Minibinder design against a bacterial hydrogenase expression/formation protein

The target is a bacterial hydrogenase expression/formation protein, or possibly one domain of it, and the binder is a 66-residue minibinder.

Target sequence: MRYLVLGIGNIMFADEGVGVHFAKLMQKNYAFHHPNASLEFMDGGTLAFQLSYILASYDRLIIIDCLEADDANIGDVFFFPYSAMPKKISWSGSAHEIEMLQTLQFMELNGDLPQTQILAVIPKRIEPMSFELSSELLKAIPLMQKTLLEYLSKEGFSYEKINDFSIQELAEISYKNP

Starting binder sequence: MPDEEDRLRARIFRDEEDGYLKLAIYRGGDPDDPSNWIVFDLSIMSDDDVIALLDYAAKAVRKSEQ

Predicted starting complex, target first:
């Protein structure tokens, strides 16, 4: 069984890069073990349709991104299966997030979409040429970590914390060393 | 043979409102309802993404005929 944690977003656009930074944070800070499964982490960047063949090769996807939702506050965290997306959740923002939704929809229609979970956070700032995450998103990181770790535990993974990087440290490193 | 409601439908057209070339994939349901189509804007995609999308769509059509 092959699991992929896919971070989505543009690291040059402040909060829009949070999915990529969070995937890196979990990869750097934790070791995961499962007797019968593997777990991979991928920087999906501004996901293009070209990734569809790679995504179809996994059995389970966990997509981490920023989304909008009705009556939600900045920094709110949502976790849901793609197949049961809540009506109040919408994909909006940059063109890459629209393309990602269309890609997932077409893969689902064709029967190639693995079972997919969405871990989403409501962004404050989507501004060009910044790696700084908003204080609201920084406050959301512990809940996002707990959410992903609880899901992976339910899927049979054990984990141990092996480092203590902050997401802002990793965002700065990624921005300066692309 | 699959009936018409189960077959993958695809159309390439130039959208009259923005002038952009589009690929629309039918999802089933009322075809006059725009929400029943997945619409890619080919004019703003990179050439490599368009090629990947068209290749994927061609394979999907062949699969739906089985």
């Amino acid at each position: 069984m092959r699991y992929l944690v896919l971070g989505i977003g543009n690291i040059m656009f402040a909060d829009e890069g949070v999915g990529v930074h969070f995937a890196k944070l979990m990869q750097k800070n934790y070791a995961f073990h499962h007797p019968n499964a593997s777990l991979e982490f991928m920087d999906g960047g501004t996901l293009a349709f070209q990734l569809s063949y790679i995504l179809a090769s996994y059995d389970r996807l966990i997509i981490i991104d920023c989304l909008e939702a009705d009556d939600a506050n900045i920094g709110d965290v949502f976790f849901f299966p793609y197949s049961a997306m809540p009506k109040k959740i919408s994909w909006s923002g940059s063109a890459h997030e629209i393309e990602m939704l269309q890609t997932l929809q077409f893969m689902e229609l064709n029967g190639d979409l693995p079972q997919t979970q969405i871990l989403a956070v409501i962004p404050k700032r989507i501004e060009p040429m910044s790696f700084e995450l908003s204080s609201e998103l920084l406050k959301a990181i512990p809940l996002m970590q707990k959410t992903l770790l609880e899901y992976l535990s339910k899927e049979g993974f054990s984990y141990e914390k092996i480092n203590d990087f902050s997401i802002q440290e990793l965002a700065e490193i990624s921005y300066k060393n692309p | 043979m699959p009936d018409e409601e189960d077959r993958l439908r695809a159309r390439i057209f130039r959208d009259e409102e923005d002038g952009y070339l589009k690929l629309a994939i039918y999802r089933g349901g009322d075809p006059d309802d725009p929400s029943n189509w997945i619409v890619f804007d080919l004019s703003i995609m990179s050439d490599d993404d368009v090629i990947a999308l068209l290749d994927y769509a061609a394979k999907a059509v062949r699969k739906s005929e089985q």

The site is mostly helical. One stretch of the target supplies F49, Q50 and Y53, and another supplies E99, Q102, Q105, F106, M107, L109 and N110, with L47 and D112 in adjoining loops. The starting binder meets this mix of aromatic, aliphatic and polar groups mainly with its helix and third strand. All structures and binding effects described here come from computational prediction, and none has been measured.

Each mutant is built on and compared with the current lead, which at first is the starting binder. Swaps always refer to the binder.

1. I38Q with A57L gives a large predicted loss. In the current lead, I38 on the third strand lies against target Q102, Q105 and F106, while A57 on the binder helix also touches target F106. The mutant cannot be placed reliably on the target, so its contacts are unknown. Glutamine may be too polar for the first position, or leucine too bulky for the second.

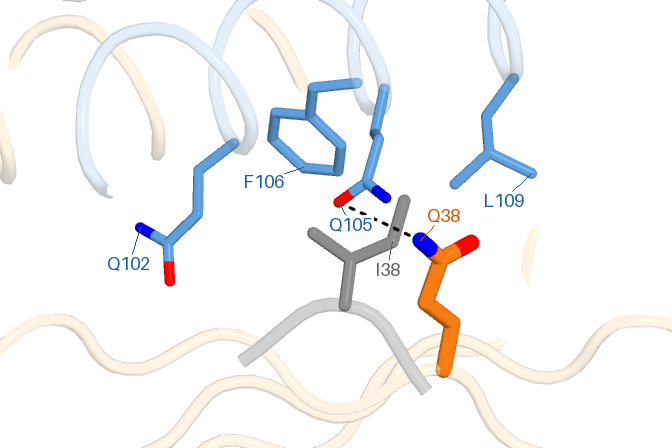
The I38Q swap beside target Q102, Q105, F106 and L109, with the old side chain in gray, the new one in orange and target residues in blue. Only one of the repeated predictions is pictured each time, with dashes for its possible hydrogen bonds; some don't hold up in repeat predictions, and the text doesn't count them.

2. L53Q with A57L also produces a large predicted loss. Binder L53, on the helix, bridges the rings of target F49 and F106, a setting that suits a hydrocarbon side chain better than an amide. No dependable binding arrangement emerges after the swaps. Because A57L is present again, the loss cannot be assigned to L53Q alone.

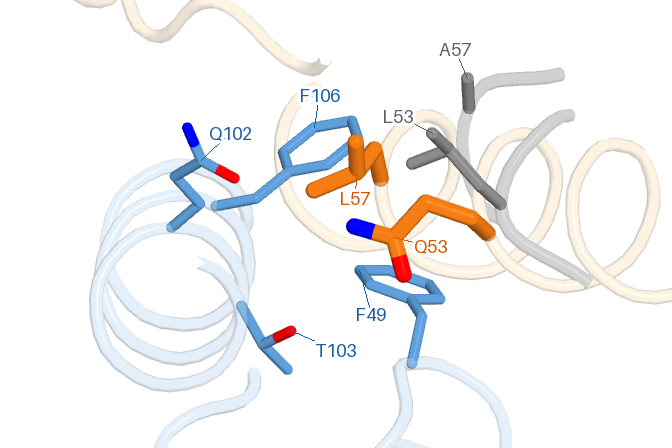
L53Q and A57L, overlaid on the earlier design's pose, with target F49, Q102, T103 and F106.

3. A large predicted gain follows from L8I with D49S. On the binder helix, D49 hydrogen-bonds to target Q50 but puts a negative charge near target E99. Neutral S49 hydrogen-bonds to that glutamate instead, plausibly turning a repulsion into an attraction. In a binder loop, L8 touches target F106 and L109, whereas I8 touches target L109 and N110. New packing also appears between binder D48, A52 and Y56 and target Q50, F49 and D112, respectively. Charge relief is the most evident explanation, although neither swap is tested alone. This mutant becomes the current lead.

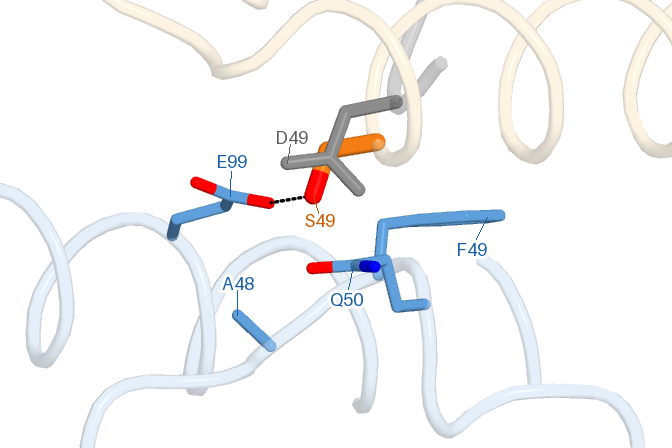
The D49S swap with target A48, F49, Q50 and E99.

4. Combining I38H and F40N brings a large predicted loss. Both positions lie on the binder's third strand, where I38 covers target Q102, Q105 and F106, and binder F40 sits against target F49, Q102 and F106. The mutant's placement is too uncertain to interpret. Two more polar side chains probably leave the strand poorly matched to the target's aromatic rings.

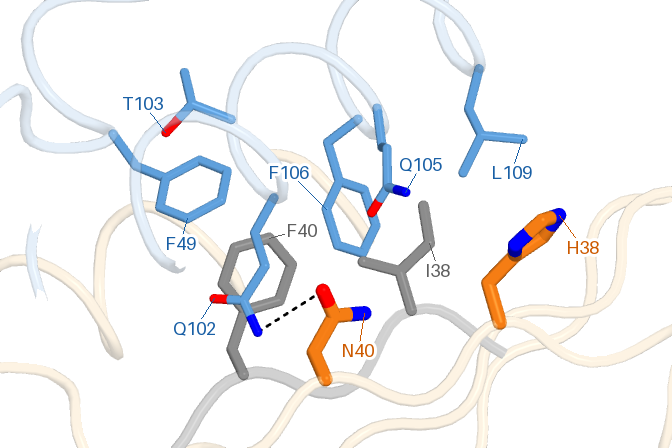
F40N and I38H among target F49, Q102, T103, Q105, F106 and L109.

5. For I25M with F40I, the result is a large predicted loss. Binder I25 reaches target F106 from the second strand, and binder F40 meets the same ring from the third. Both replacements are hydrophobic, yet no convincing complex forms in the model. This suggests that side-chain shape matters at one or both positions, beyond simply being nonpolar.

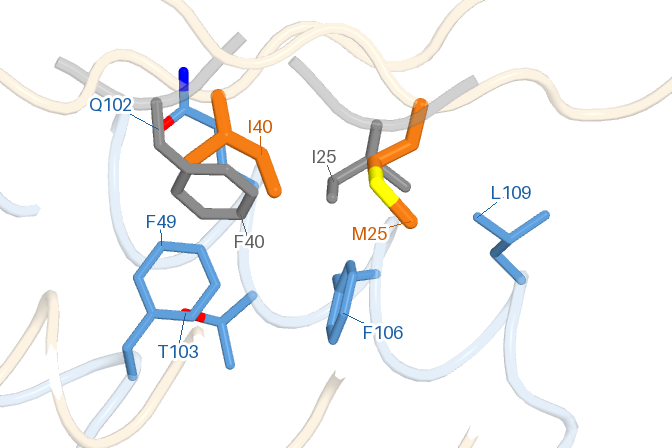
F40I and I25M near target F49, Q102, T103, F106 and L109.

6. L53V with K63N leads to a predicted loss. On the binder helix, the shorter V53 still reaches target F49 and F106. Binder K63, however, hydrogen-bonds to the backbone of target N110, and N63 makes no lasting contact. Binder Y56 also loses a backbone hydrogen bond with target Y53, and binder A60 loses contact with target N110. Shortening either side chain may leave the helix less well seated.

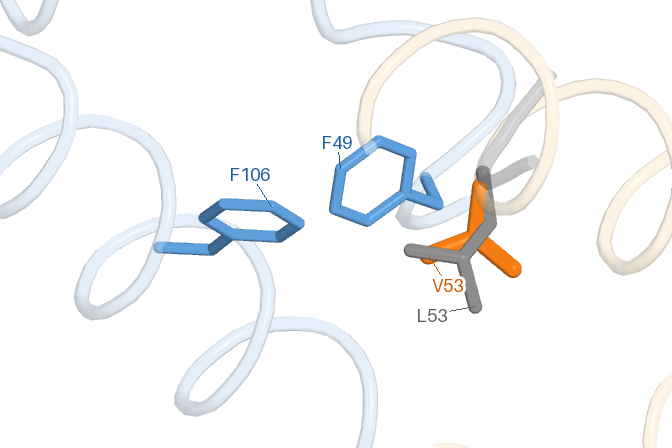
The L53V swap with target F49 and F106.

7. Y20H with A57S yields a predicted gain. Position 20, on the binder's second strand, has no persistent contact with the target as either residue. On the helix, S57 rests against target F106 just as alanine does. Serine is evidently small enough to fit, but the contacts do not explain the improvement. Both swaps pass into the current lead.

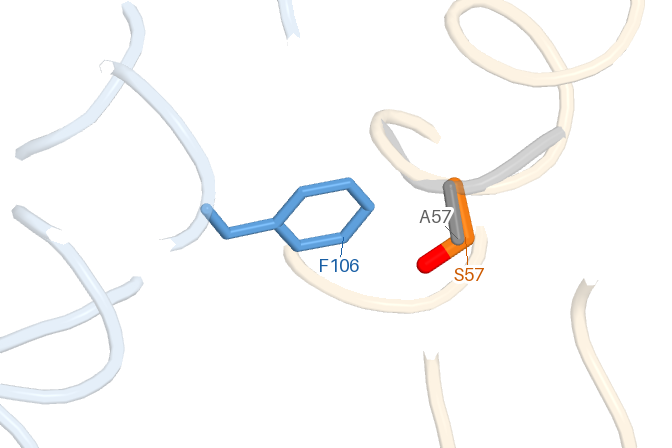
The A57S swap next to target F106.

8. S49Y and K63G together cause a large predicted loss. They replace two hydrogen-bonding residues on the binder helix: S49, which pairs with target E99, and K63, which reaches the backbone of target N110. The mutant has no well-defined position on the target. Tyrosine may be too large for the serine's space, while glycine removes the lysine's reach and tends to weaken helices.

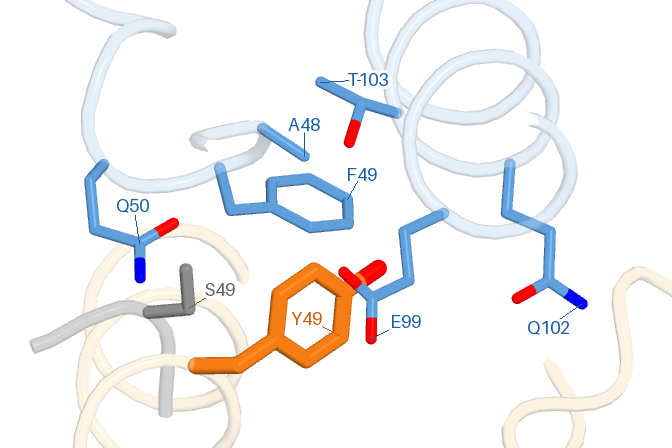
The S49Y swap with target A48, F49, Q50, E99, Q102 and T103.

9. A large predicted loss accompanies S57H with K59L. In the current lead's helix, S57 lies against target F106, while K59 only grazes target Y53. The new contacts cannot be read with confidence. Crowding by histidine is a reasonable inference, in line with the A57L mutants, but K59L could also contribute.

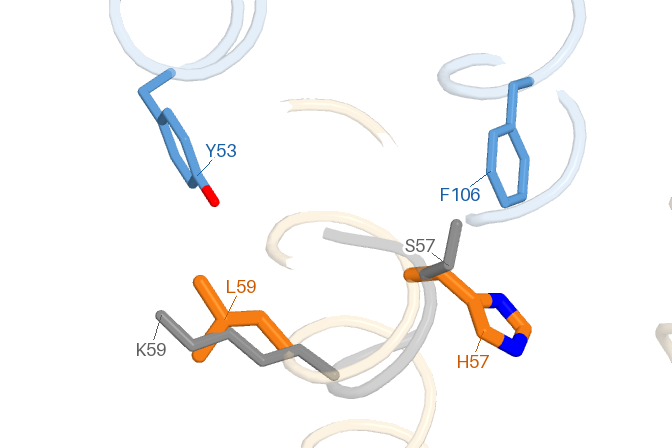
S57H and K59L with target Y53 and F106.

10. A24G with S57A registers a predicted loss. Position 24, on the binder's second strand, has no stable target contact before or after, and A57 keeps the contact with target F106. Binder Y56 picks up target S52 but gives up its backbone hydrogen bond with target Y53, and binder A60 parts from target N110. Together with mutant 7, this hints that serine is preferred at position 57, though glycine might instead be loosening the binder's sheet.

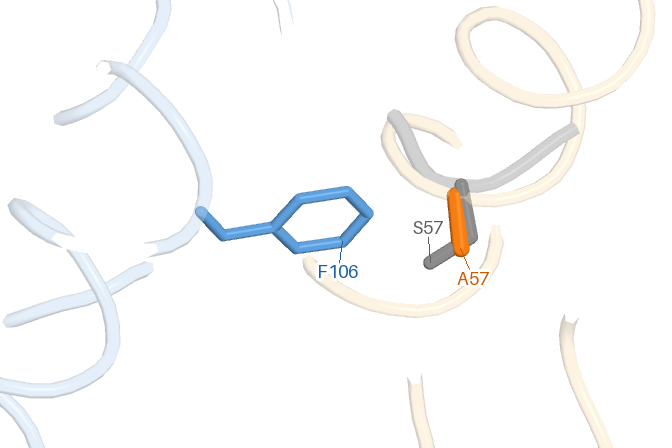
The S57A swap beside target F106.

11. Pairing I25V with I51A results in a large predicted loss. Binder V25 still touches target F106, and helix position 51 makes no sustained target contact in either form. Binder R27 loses its packing against target L109, while binder Y56 again gains target S52 and drops the backbone hydrogen bond with target Y53. Trimming two isoleucines may disturb the internal packing that holds the binding face in shape.

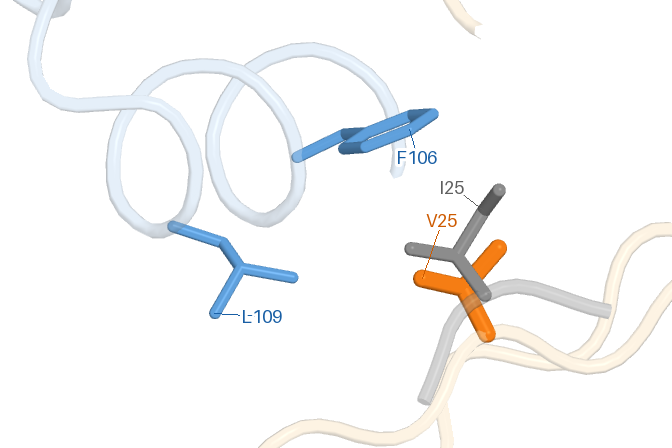
The I25V swap with target F106 and L109.

12. I8Y with I38V incurs a large predicted loss. In the current lead, loop residue I8 meets target L109 and N110, and strand residue I38 meets target Q102, Q105 and F106. The prediction does not settle on a bound arrangement for the mutant. Tyrosine could crowd the loop contact, or valine could leave a gap at the strand.

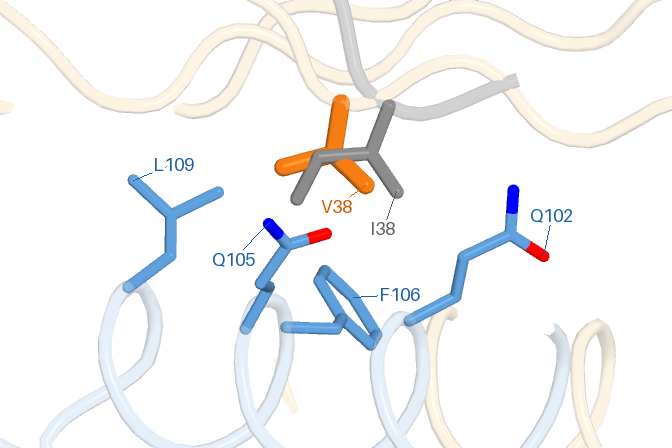
The I38V swap near target Q102, Q105, F106 and L109.

13. With I25V and S57A, the outcome is a large predicted loss. Each swap trims a binder side chain that touches target F106, one from the second strand and one from the helix, and no trustworthy complex remains. Both have appeared in earlier losses, so the fit around this ring may be sensitive even to small changes.

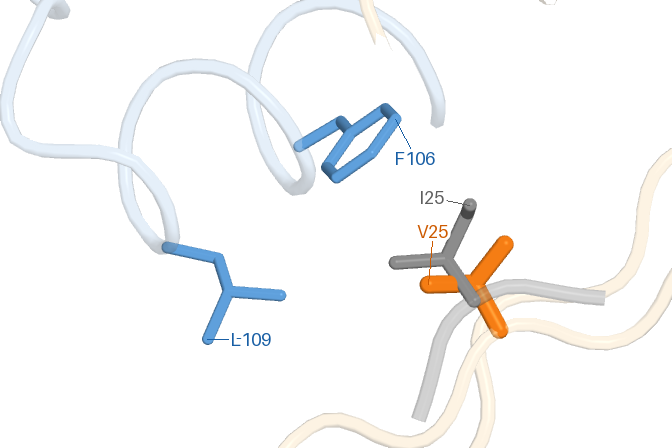
The I25V swap alongside target F106 and L109.

14. D6E with D48G delivers a predicted gain. Binder loop position 6 has no regular target contact with either side chain. On the binder helix, D48 lies against target Q50, which G48 only brushes, and neighboring binder S49 gains a hydrogen bond to the backbone of target L47. Removing the aspartate may let this part of the helix settle more favorably, though an indirect effect of D6E cannot be excluded. The current lead takes on both swaps.

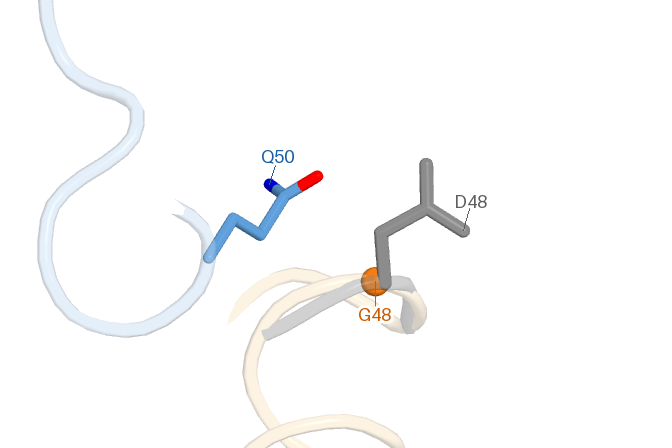
The D48G swap with target Q50.

15. D3P with I25V shows a large predicted loss. Binder D3 sits in a loop with no consistent target contact, whereas binder I25 touches target F106. How the mutant would dock is unclear. Every mutant carrying I25V has fared much worse, which points toward a need for isoleucine, although the swap never appears alone and proline could alter the loop.

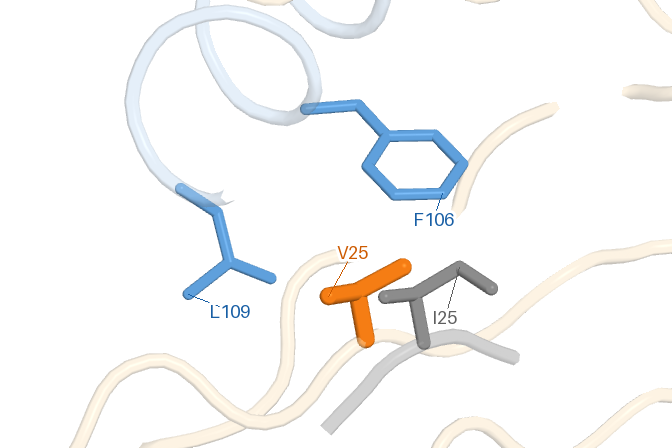
The I25V swap, overlaid on the earlier design's pose, with target F106 and L109.

16. A large predicted loss comes with M45Y and Y56F. Binder loop residue M45 rests against target E99. On the binder helix, Y56 nestles among target F49, Y53, F106 and M107 and hydrogen-bonds to target N110 and D112. The mutant offers no reliable contacts to compare. Phenylalanine keeps the ring but lacks the hydroxyl that probably makes those two bonds, and a tyrosine at position 45 may also fit poorly.

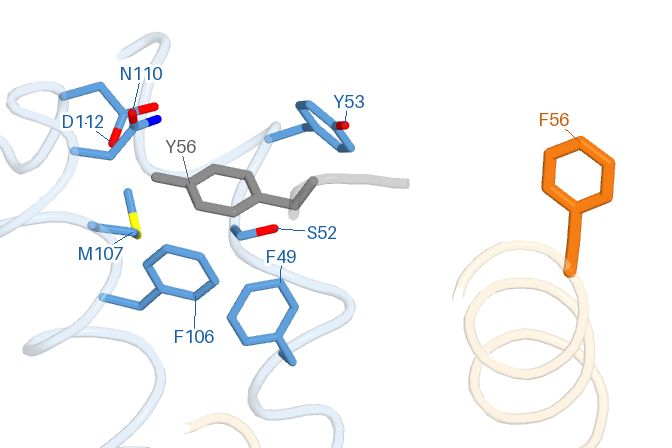
The Y56F swap, overlaid on the earlier design's pose, with target F49, S52, Y53, F106, M107, N110 and D112.

The best design overall is mutant 14, which carries D6E, L8I, Y20H, D48G, D49S and A57S. It has a confidently modelled interface and represents a large predicted gain over the start.

Final binder sequence: MPDEEERIRARIFRDEEDGHLKLAIYRGGDPDDPSNWIVFDLSIMSDGSVIALLDYSAKAVRKSEQ

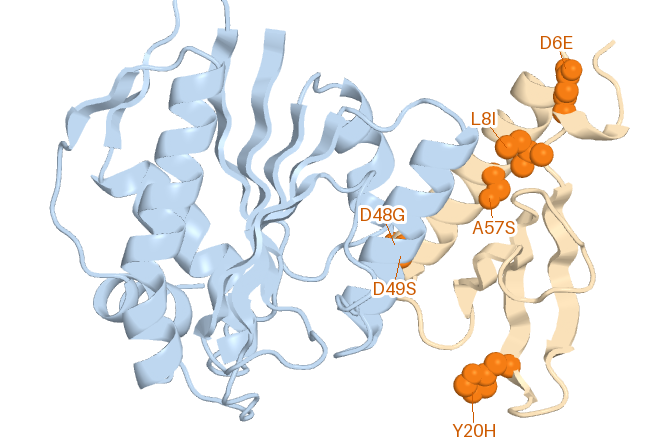
The whole final complex, with the target in pale blue, the binder in pale orange and side chains that differ from the start as orange spheres.

The predictions favor a binder that closely surrounds target F106 and covers target F49. Binder I25, I38, F40 and L53 provide the hydrophobic surface, with small residues, serine at 57 and alanine at 60, where the helix meets the target F106 ring. Binder I8 and R27 extend the packing to target L109. Tyrosine suits binder position 56, combining aromatic packing with hydrogen bonds to target N110 and D112.

Around that center, the favored design has a small, neutral hydrogen-bonding side chain at binder position 49, facing target E99, with glycine beside it at 48 and a long lysine at 63 to reach the backbone of target N110. Further modelled hydrogen bonds, untested by swaps, join binder S46 to target Q50, binder D55 to target Y53 and the binder V39 backbone to target Q102.

The predictions disfavor negative charge near target E99, bulky residues at binder positions 49 and 57, removal of the binder Y56 hydroxyl, and polar, shorter or reshaped side chains at binder positions 25, 38, 40 and 53. Because the swaps all come in pairs, each single-position preference remains an inference.